Side-chain requirements for a minibinder against a YlbF family regulator

The site on this YlbF family regulator from Clostridia poses a mixed chemical problem. Its largely helical surface places aromatic and aliphatic side chains among charges of both signs, so a binder must cover nonpolar patches while accommodating their polar neighbors. All structures and binding effects described here come from computation rather than measurement.

Target sequence: MRRIDELKKEIIHEILNSEEYREYRRLQSEINRTPDLKRQVDEFRMRNFELQNSENVPDMFAAMENLNKEYADMRNQDIVNRYLMTEITFCRFMRDIYKDIAEAIDIDLDFLG

Starting binder, 69 residues: SEAIERLYFFWRLVSGPDVDLSTESDRKLWKAALLLIAAEYRSLKDPSDKRMYRRVFRKLRRELRAASR

Predicted structure:
């Protein structure tokens, strides 16, 4: 086994034991215990993902406000608000790792823009 | 699907509120994400997965190019 494979296992272990990951998973588990809430959260996350990556949206801000209003009852629940915030926090934690790697590697990606 | 979950993760990594595409480090991160999305796209079989990968790729690349002006 290559040394890098050993290091990958070690960093995965540390990520899984991080407070950011544990808190995200704890809240996810709580939401998963309420099937109707889980369904609404998953629908909102998917629709938001699709909307923010849609082409030719004349007023993205208005479209996002309308989506937020459609799910307001769900989004205003404390557990959902906390869950969505921990997702952001965990993704920021992961982004810092990926960003350091990307900065260190000098692959010519100019063709991407 | 697992492919969409990975795509969502890549999108979340680059779309955070503290991302600043005026910095070389964030532009490099976006370029790396675009490369990975393109690489995975080639092996996808589900048409809906492929469609979503194309949408995210095109959106991110367009934003990257706009920030480079």
């Amino acid at each position: 086994m290559r040394r890098i494979d050993e290091l990958k296992k070690e960093i995965i272990h540390e990520i899984l034991n991080s407070e950011e990951y544990r808190e995200y998973r704890r809240l996810q588990s709580e939401i998963n215990r309420t099937p109707d809430l889980k369904r609404q959260v998953d629908e909102f996350r998917m629709r938001n993902f699709e909307l923010q990556n849609s082409e030719n949206v004349p007023d993205m801000f208005a479209a996002m406000e309308n989506l937020n209003k459609e799910y307001a009852d769900m989004r205003n629940q404390d557990i959902v608000n906390r869950y969505l915030m921990t997702e952001i926090t965990f993704c920021r934690f992961m982004r810092d790792i990926y960003k350091d790697i990307a900065e260190a590697i000098d692959i010519d990606l100019d063709f991407l823009g | 699907s697992e492919a969409i979950e990975r795509l969502y993760f890549f999108w979340r990594l680059v779309s955070g509120p503290d991302v600043d595409l005026s910095t070389e480090s964030d532009r490099k991160l976006w370029k790396a994400a675009l490369l990975l999305i393109a690489a995975e796209y080639r092996s996808l079989k589900d048409p809906s997965d492929k469609r979503m990968y194309r949408r995210v790729f095109r959106k991110l690349r367009r934003e990257l190019r706009a920030a480079s002006r």

The binder has three helices. Helix 1 lies against target Phe49, Cys91, Met94 and Tyr98, helix 2 runs from target Arg95 to Leu112, and helix 3 meets target Phe49, Asn53 and Gly113. All mutations are in the binder. Each mutant is built on and compared with the working design, the best so far, initially the starting sequence.

For the mutant carrying L7F, R55E and S68H, predicted affinity is sharply down. No reliable binding pose emerges. Binder Leu7 originally rests on target Phe49, while Arg55 and Ser68 only graze the target. Phenylalanine may crowd the first contact, and glutamate may be repelled by target Glu50, but their effects cannot be separated.

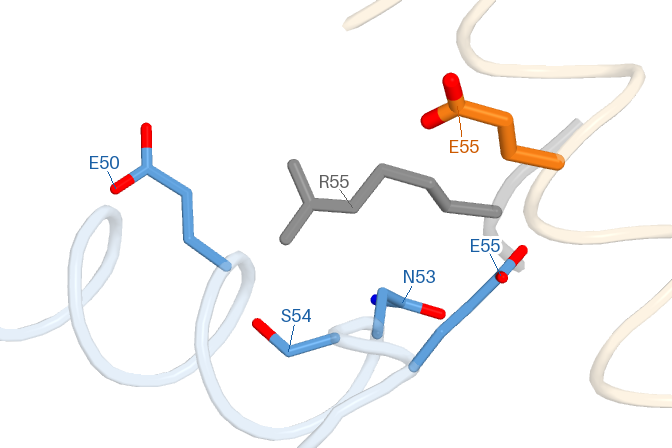
R55E beside target Glu50, Asn53, Ser54 and Glu55, with the old side chain gray, the new one orange and target residues blue. Throughout, dashed lines are the polar contacts of just the one model drawn; only those that persist from model to model count as bonds in the text.

Together, Y8F, F9L, L13V and V56I reduce predicted affinity. Removing the hydroxyl of binder Tyr8 eliminates its hydrogen bond to target Glu87, and Leu9 fails to keep the contacts of Phe9 with target Met94 and Tyr98. Binder Val13 and Ile56 preserve their predecessors' contacts, making positions 8 and 9 the likelier causes.

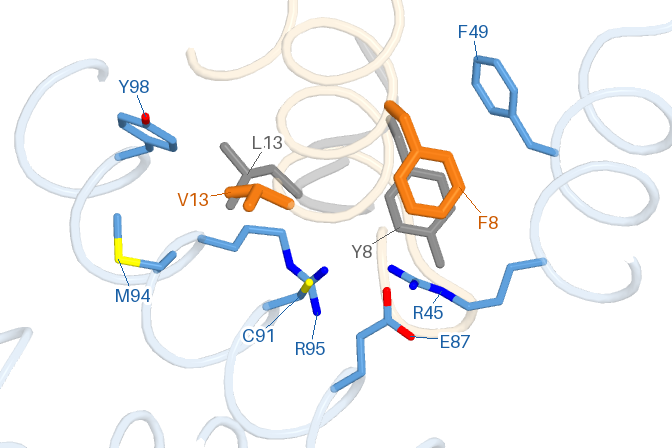
L13V and Y8F with target Arg45, Phe49, Glu87, Cys91, Met94, Arg95 and Tyr98.

The combination R12S, V56M and R61N registers as a large predicted loss. The complex cannot be modelled with confidence. Serine probably lacks the reach that lets binder Arg12 lie against target Cys91, and methionine may fit poorly where the compact Val56 meets target Phe49 and Asn53.

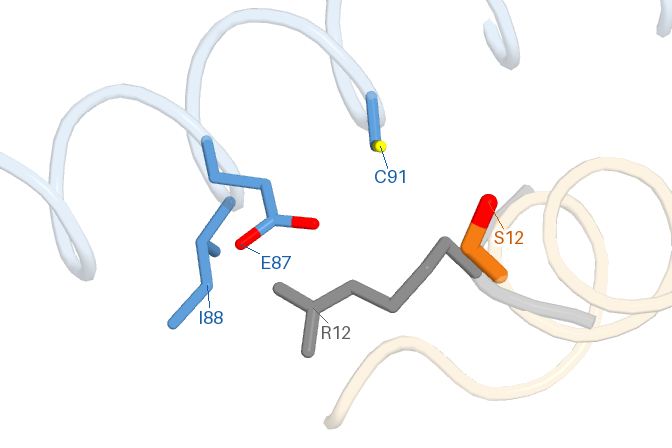
R12S with target Glu87, Ile88 and Cys91.

Given L7K alone, the mutant is expected to fall far short of the working design. It too lacks a dependable pose. This helix 1 position covers target Phe49, and the likely explanation is that lysine brings a charge into a nonpolar contact, where it would have to shed water.

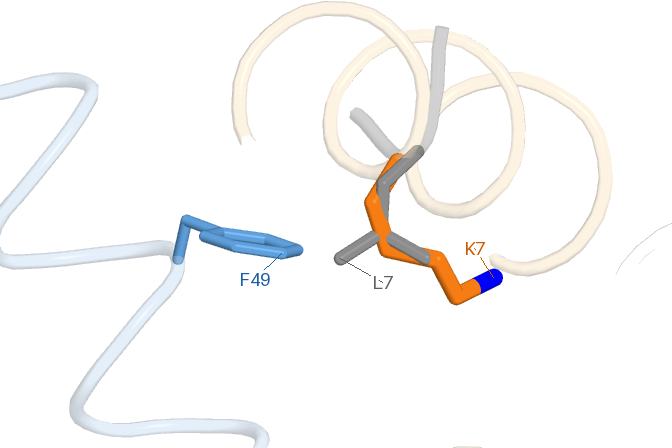
L7K beside target Phe49.

With R12H, G16L, D18Q and R61P, computed affinity drops steeply. No convincing complex forms. Glutamine cannot reproduce the salt bridges from the binder's loop residue Asp18 to target Arg92 and Arg95, histidine shortens the side chain facing target Cys91, and proline may distort helix 3. Any of these could contribute.

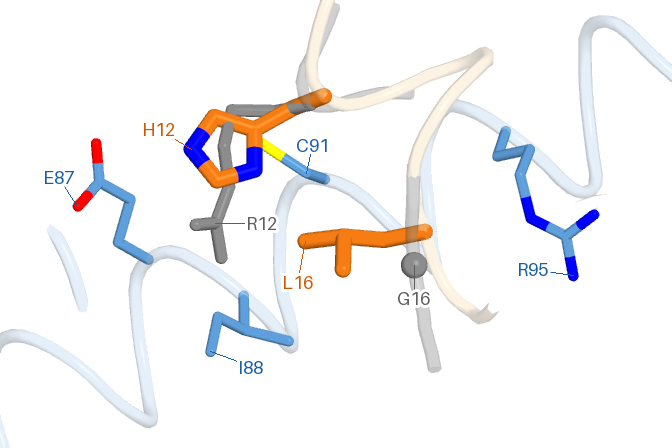
R12H and G16L near target Glu87, Ile88, Cys91 and Arg95.

The mutations G16S, S25K, K31R and A33M enhance predicted affinity. In binder helix 2, Met33 reaches target Tyr98, which alanine did not, and Lys25 forms a salt bridge with target Asp100. Arg31 trades a salt bridge with target Asp110 for a hydrogen bond to the backbone of target Gly113, while Ser16 brushes target Arg95. Binder Lys28 also pairs with target Glu103 and Asp106. Added nonpolar contact and charge pairing plausibly share the credit, and all four mutations enter the working design.

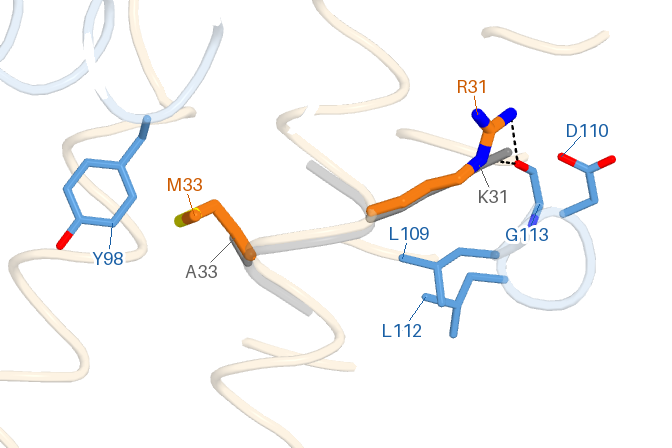
K31R and A33M with target Tyr98, Leu109, Asp110, Leu112 and Gly113.

The next mutant, D18L with R31D and R62K, shows a large loss in modelled affinity. Binder Leu18 touches target Arg92 but cannot form the salt bridges of aspartate. Asp31 loses target Leu112 and Gly113 and brings negative charge near target Asp110. Both changes appear to undo electrostatic matching, whereas binder Arg62 had little contact to lose.

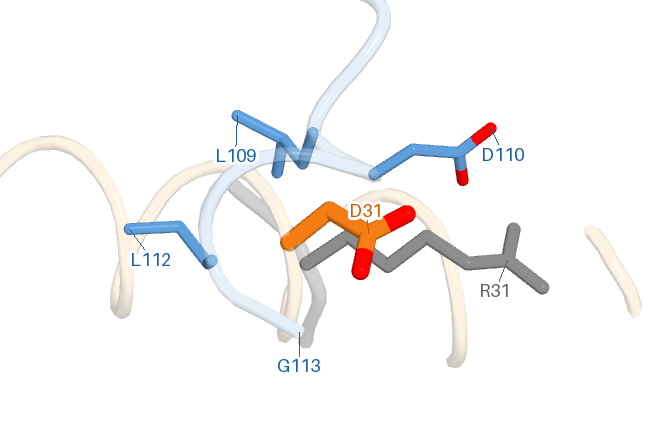
R31D with target Leu109, Asp110, Leu112 and Gly113.

Given L13F, V19A and M52S, binding is expected to be much weaker. Binder Phe13 keeps its backbone hydrogen bond to target Arg95, but neighboring Phe9 loses target Met94 and Tyr98, suggesting that the larger ring displaces it. The other mutations remove packing: binder Ala19 scarcely reaches target Arg95, and Ser52 gives up target Phe49 and Glu50.

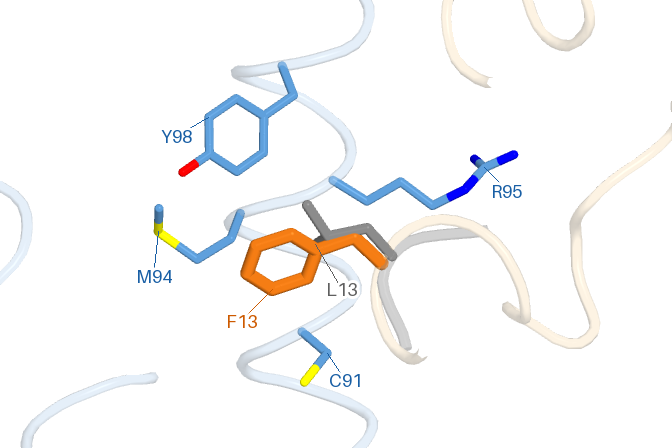
L13F with target Cys91, Met94, Arg95 and Tyr98.

For A38L, predicted affinity is up. Neither alanine nor leucine at this helix 2 position makes steady contact with the target. Binder Phe57 takes over from Leu64 against target Leu112, so altered packing within the binder may be responsible, although the contacts do not establish this. Leu38 joins the working design.

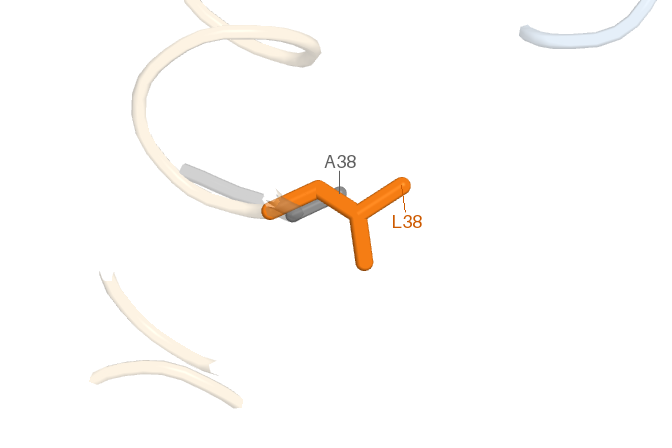
A38L, with no target residue close enough to be drawn.

The D26W mutation greatly reduces computed affinity. Tryptophan lies against target Arg95 and Lys99 but forfeits the salt bridge from binder Asp26 to that lysine. Backbone hydrogen bonds from binder Arg12 and Leu13 to target Arg95 also vanish, as does the link from binder Asp18 to target Arg92. A bulky neutral ring apparently disturbs this basic patch more than its packing can repay.

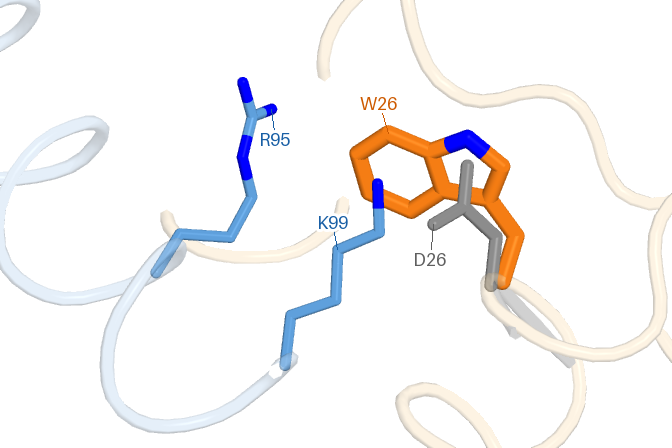
D26W with target Arg95 and Lys99.

Combining F9M, A32V and V56Y gives a large predicted loss. Binder Met9, like leucine earlier, does not hold target Met94 and Tyr98. Tyr56 keeps target Asn53 but loses Phe49, and nearby binder Met52 also leaves that ring, consistent with crowding. New packing of binder Val32 on target Ala102 does not compensate.

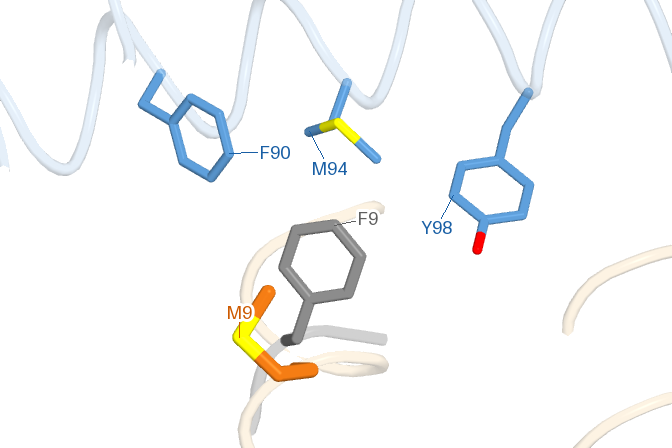
F9M near target Phe90, Met94 and Tyr98.

With F9V, S15A and F57L, the mutant is expected to trail the working design. Binder Val9 loses target Met94 and Tyr98, and Leu57 loses target Leu112, while Ala15 sacrifices only a marginal contact with target Gln52. Both aliphatic replacements seem too small to span the gaps that phenylalanine fills.

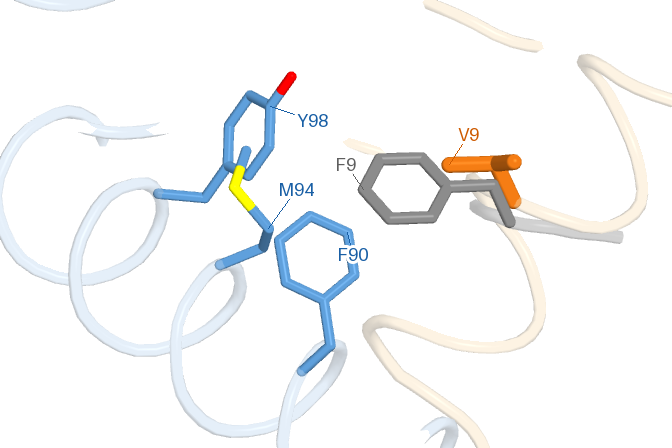
F9V near target Phe90, Met94 and Tyr98.

For L7V, R55K, K59E and R62Y, modelled affinity is down. Binder Val7 still covers target Phe49, so the clearer changes lie in helix 3. There, Lys55 has less contact with target Asn53 than arginine had, and Glu59 cannot donate the hydrogen bond that lysine made to the backbone of target Gln52.

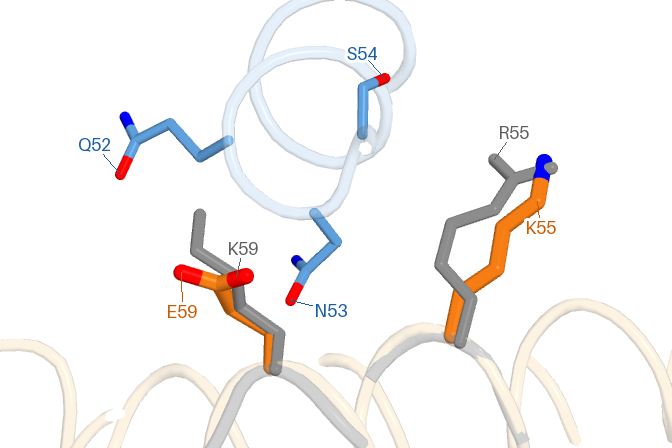
K59E and R55K with target Gln52, Asn53 and Ser54.

The mutations S16L, M33I and L35A are roughly neutral for predicted affinity. Binder Leu16 gains packing on target Arg92 and Arg95, but the backbone hydrogen bonds to Arg95 disappear. Ile33 largely withdraws from target Tyr98 as binder Leu36 moves in, and Ala35 still meets target Leu109. Gains and losses may cancel, and the working design is unchanged.

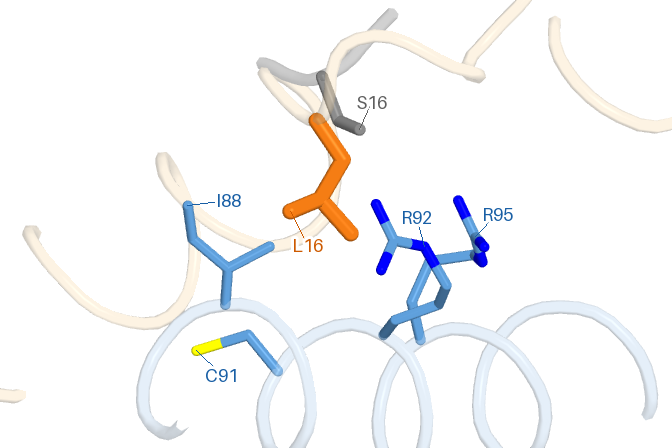
S16L with target Ile88, Cys91, Arg92 and Arg95.

The set K28L, R31K, F57L and S68V registers as a predicted loss. Binder Leu28 cannot pair with target Asp106, and Leu57 again fails to reach target Leu112. Lys31 recovers the salt bridge to target Asp110 at the expense of the hydrogen bond to target Gly113. The uncompensated losses at positions 28 and 57 offer the simplest explanation.

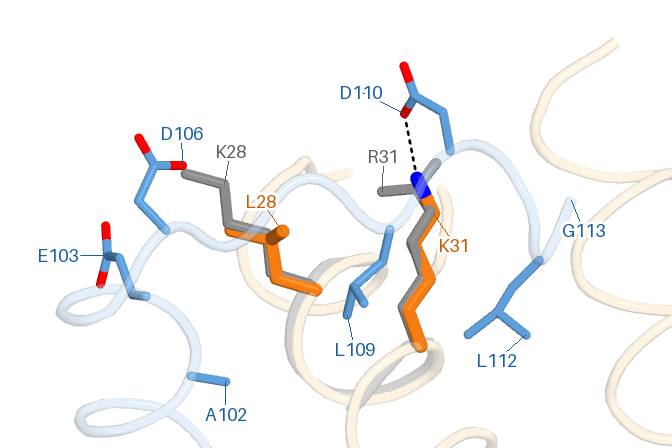
R31K and K28L with target Ala102, Glu103, Asp106, Leu109, Asp110, Leu112 and Gly113.

Given F10K, T23V and L35W, the mutant is expected to surpass the working design. Binder Trp35 keeps the contact of leucine with target Leu109 and extends to Ile107, suggesting that this nonpolar loop has room for a broad ring. Positions 10 and 23 make no steady target contact before or after, although indirect effects remain possible. All three mutations are carried forward.

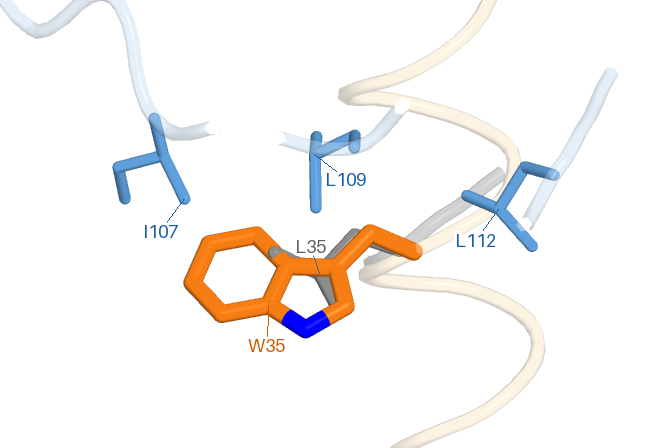
L35W with target Ile107, Leu109 and Leu112.

For the reversion K25S, predicted affinity is essentially flat. Salt bridges from binder Lys25 to target Asp100 and Glu103 give way to a hydrogen bond from serine to target Lys99. These ion pairs apparently offer little advantage, perhaps because water competes for them. The working design retains lysine.

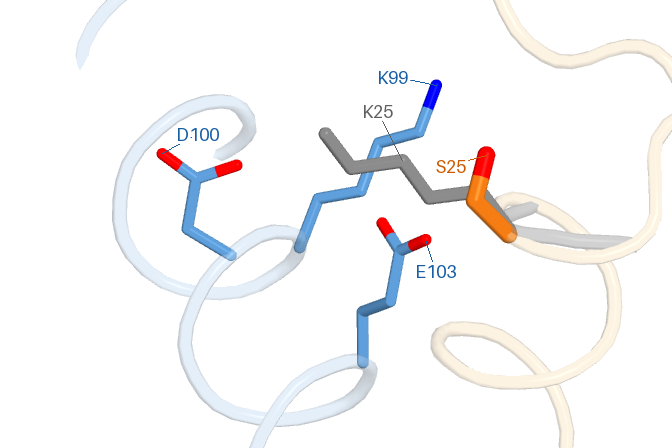
K25S with target Lys99, Asp100 and Glu103.

Together, V19S, K25R, K28V and A32I strongly reduce computed affinity. Binder Ser19 loses target Arg95, Val28 loses the salt bridge to target Asp106, and Arg25 no longer pairs with target Asp100 or Glu103. Ile32 adds packing on target Ala102 and Leu109 but may crowd helix 2. Since serine is tolerated at position 25, the lost ion pairs there are unlikely to explain the result alone.

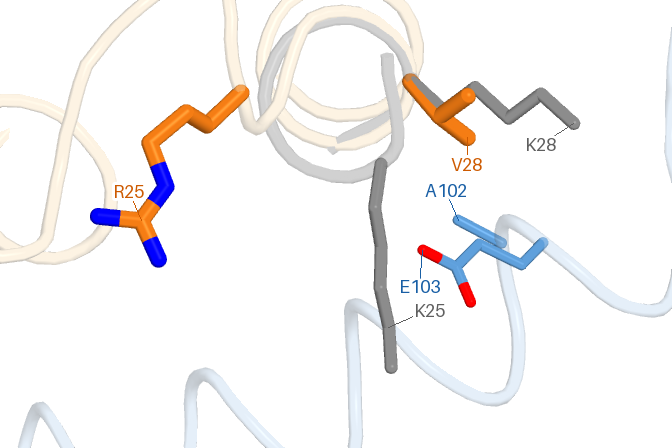
K25R and K28V near target Ala102 and Glu103, with the old binder laid onto the new pose.

The best design overall carries F10K, G16S, T23V, S25K, K31R, A33M, L35W and A38L. It is predicted to bind far better than the starting design, with a confidently modelled interface.

Final sequence: SEAIERLYFKWRLVSSPDVDLSVEKDRKLWRAMLWLILAEYRSLKDPSDKRMYRRVFRKLRRELRAASR

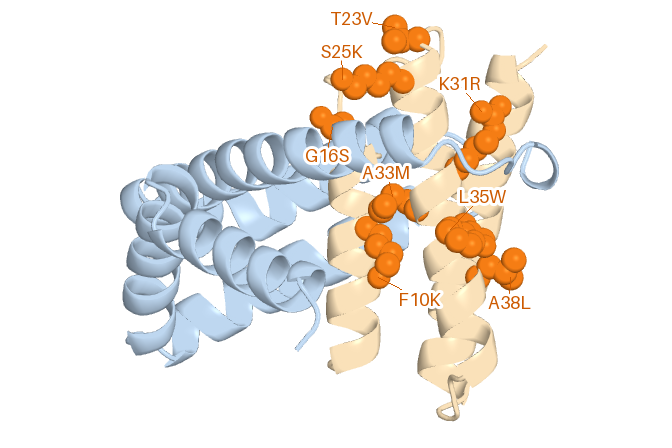
The final complex, with the target pale blue, the binder pale orange and side chains that differ from the start as orange spheres.

The predictions favor closely fitted nonpolar side chains over the target's hydrophobic patches. Target Phe49 is served by binder Leu7, Trp11, Met52 and Val56, and target Tyr98 by Phe9, Leu13 and Met33. Binder Trp35 covers target Ile107 and Leu109, and Phe57 reaches target Leu112, possibly aided by Leu38. Among polar contacts, the predictions favor acidic binder residues at 18 and 26 facing target Arg92, Arg95 and Lys99, and Tyr8 and Arg12 facing target Glu87. Binder Lys28 complements target Asp106, Arg31 and Lys59 bond to the target backbone, and position 25 accepts lysine or serine.

The clearest predicted liabilities, each tested alone, are lysine at binder position 7 and tryptophan in place of Asp26. Combined mutants argue more tentatively against losing the rings at 9 and 57, adding bulk at 13 or 56, shrinking 19 or 52, removing the charges at 18 and 28, and placing an acid at 31.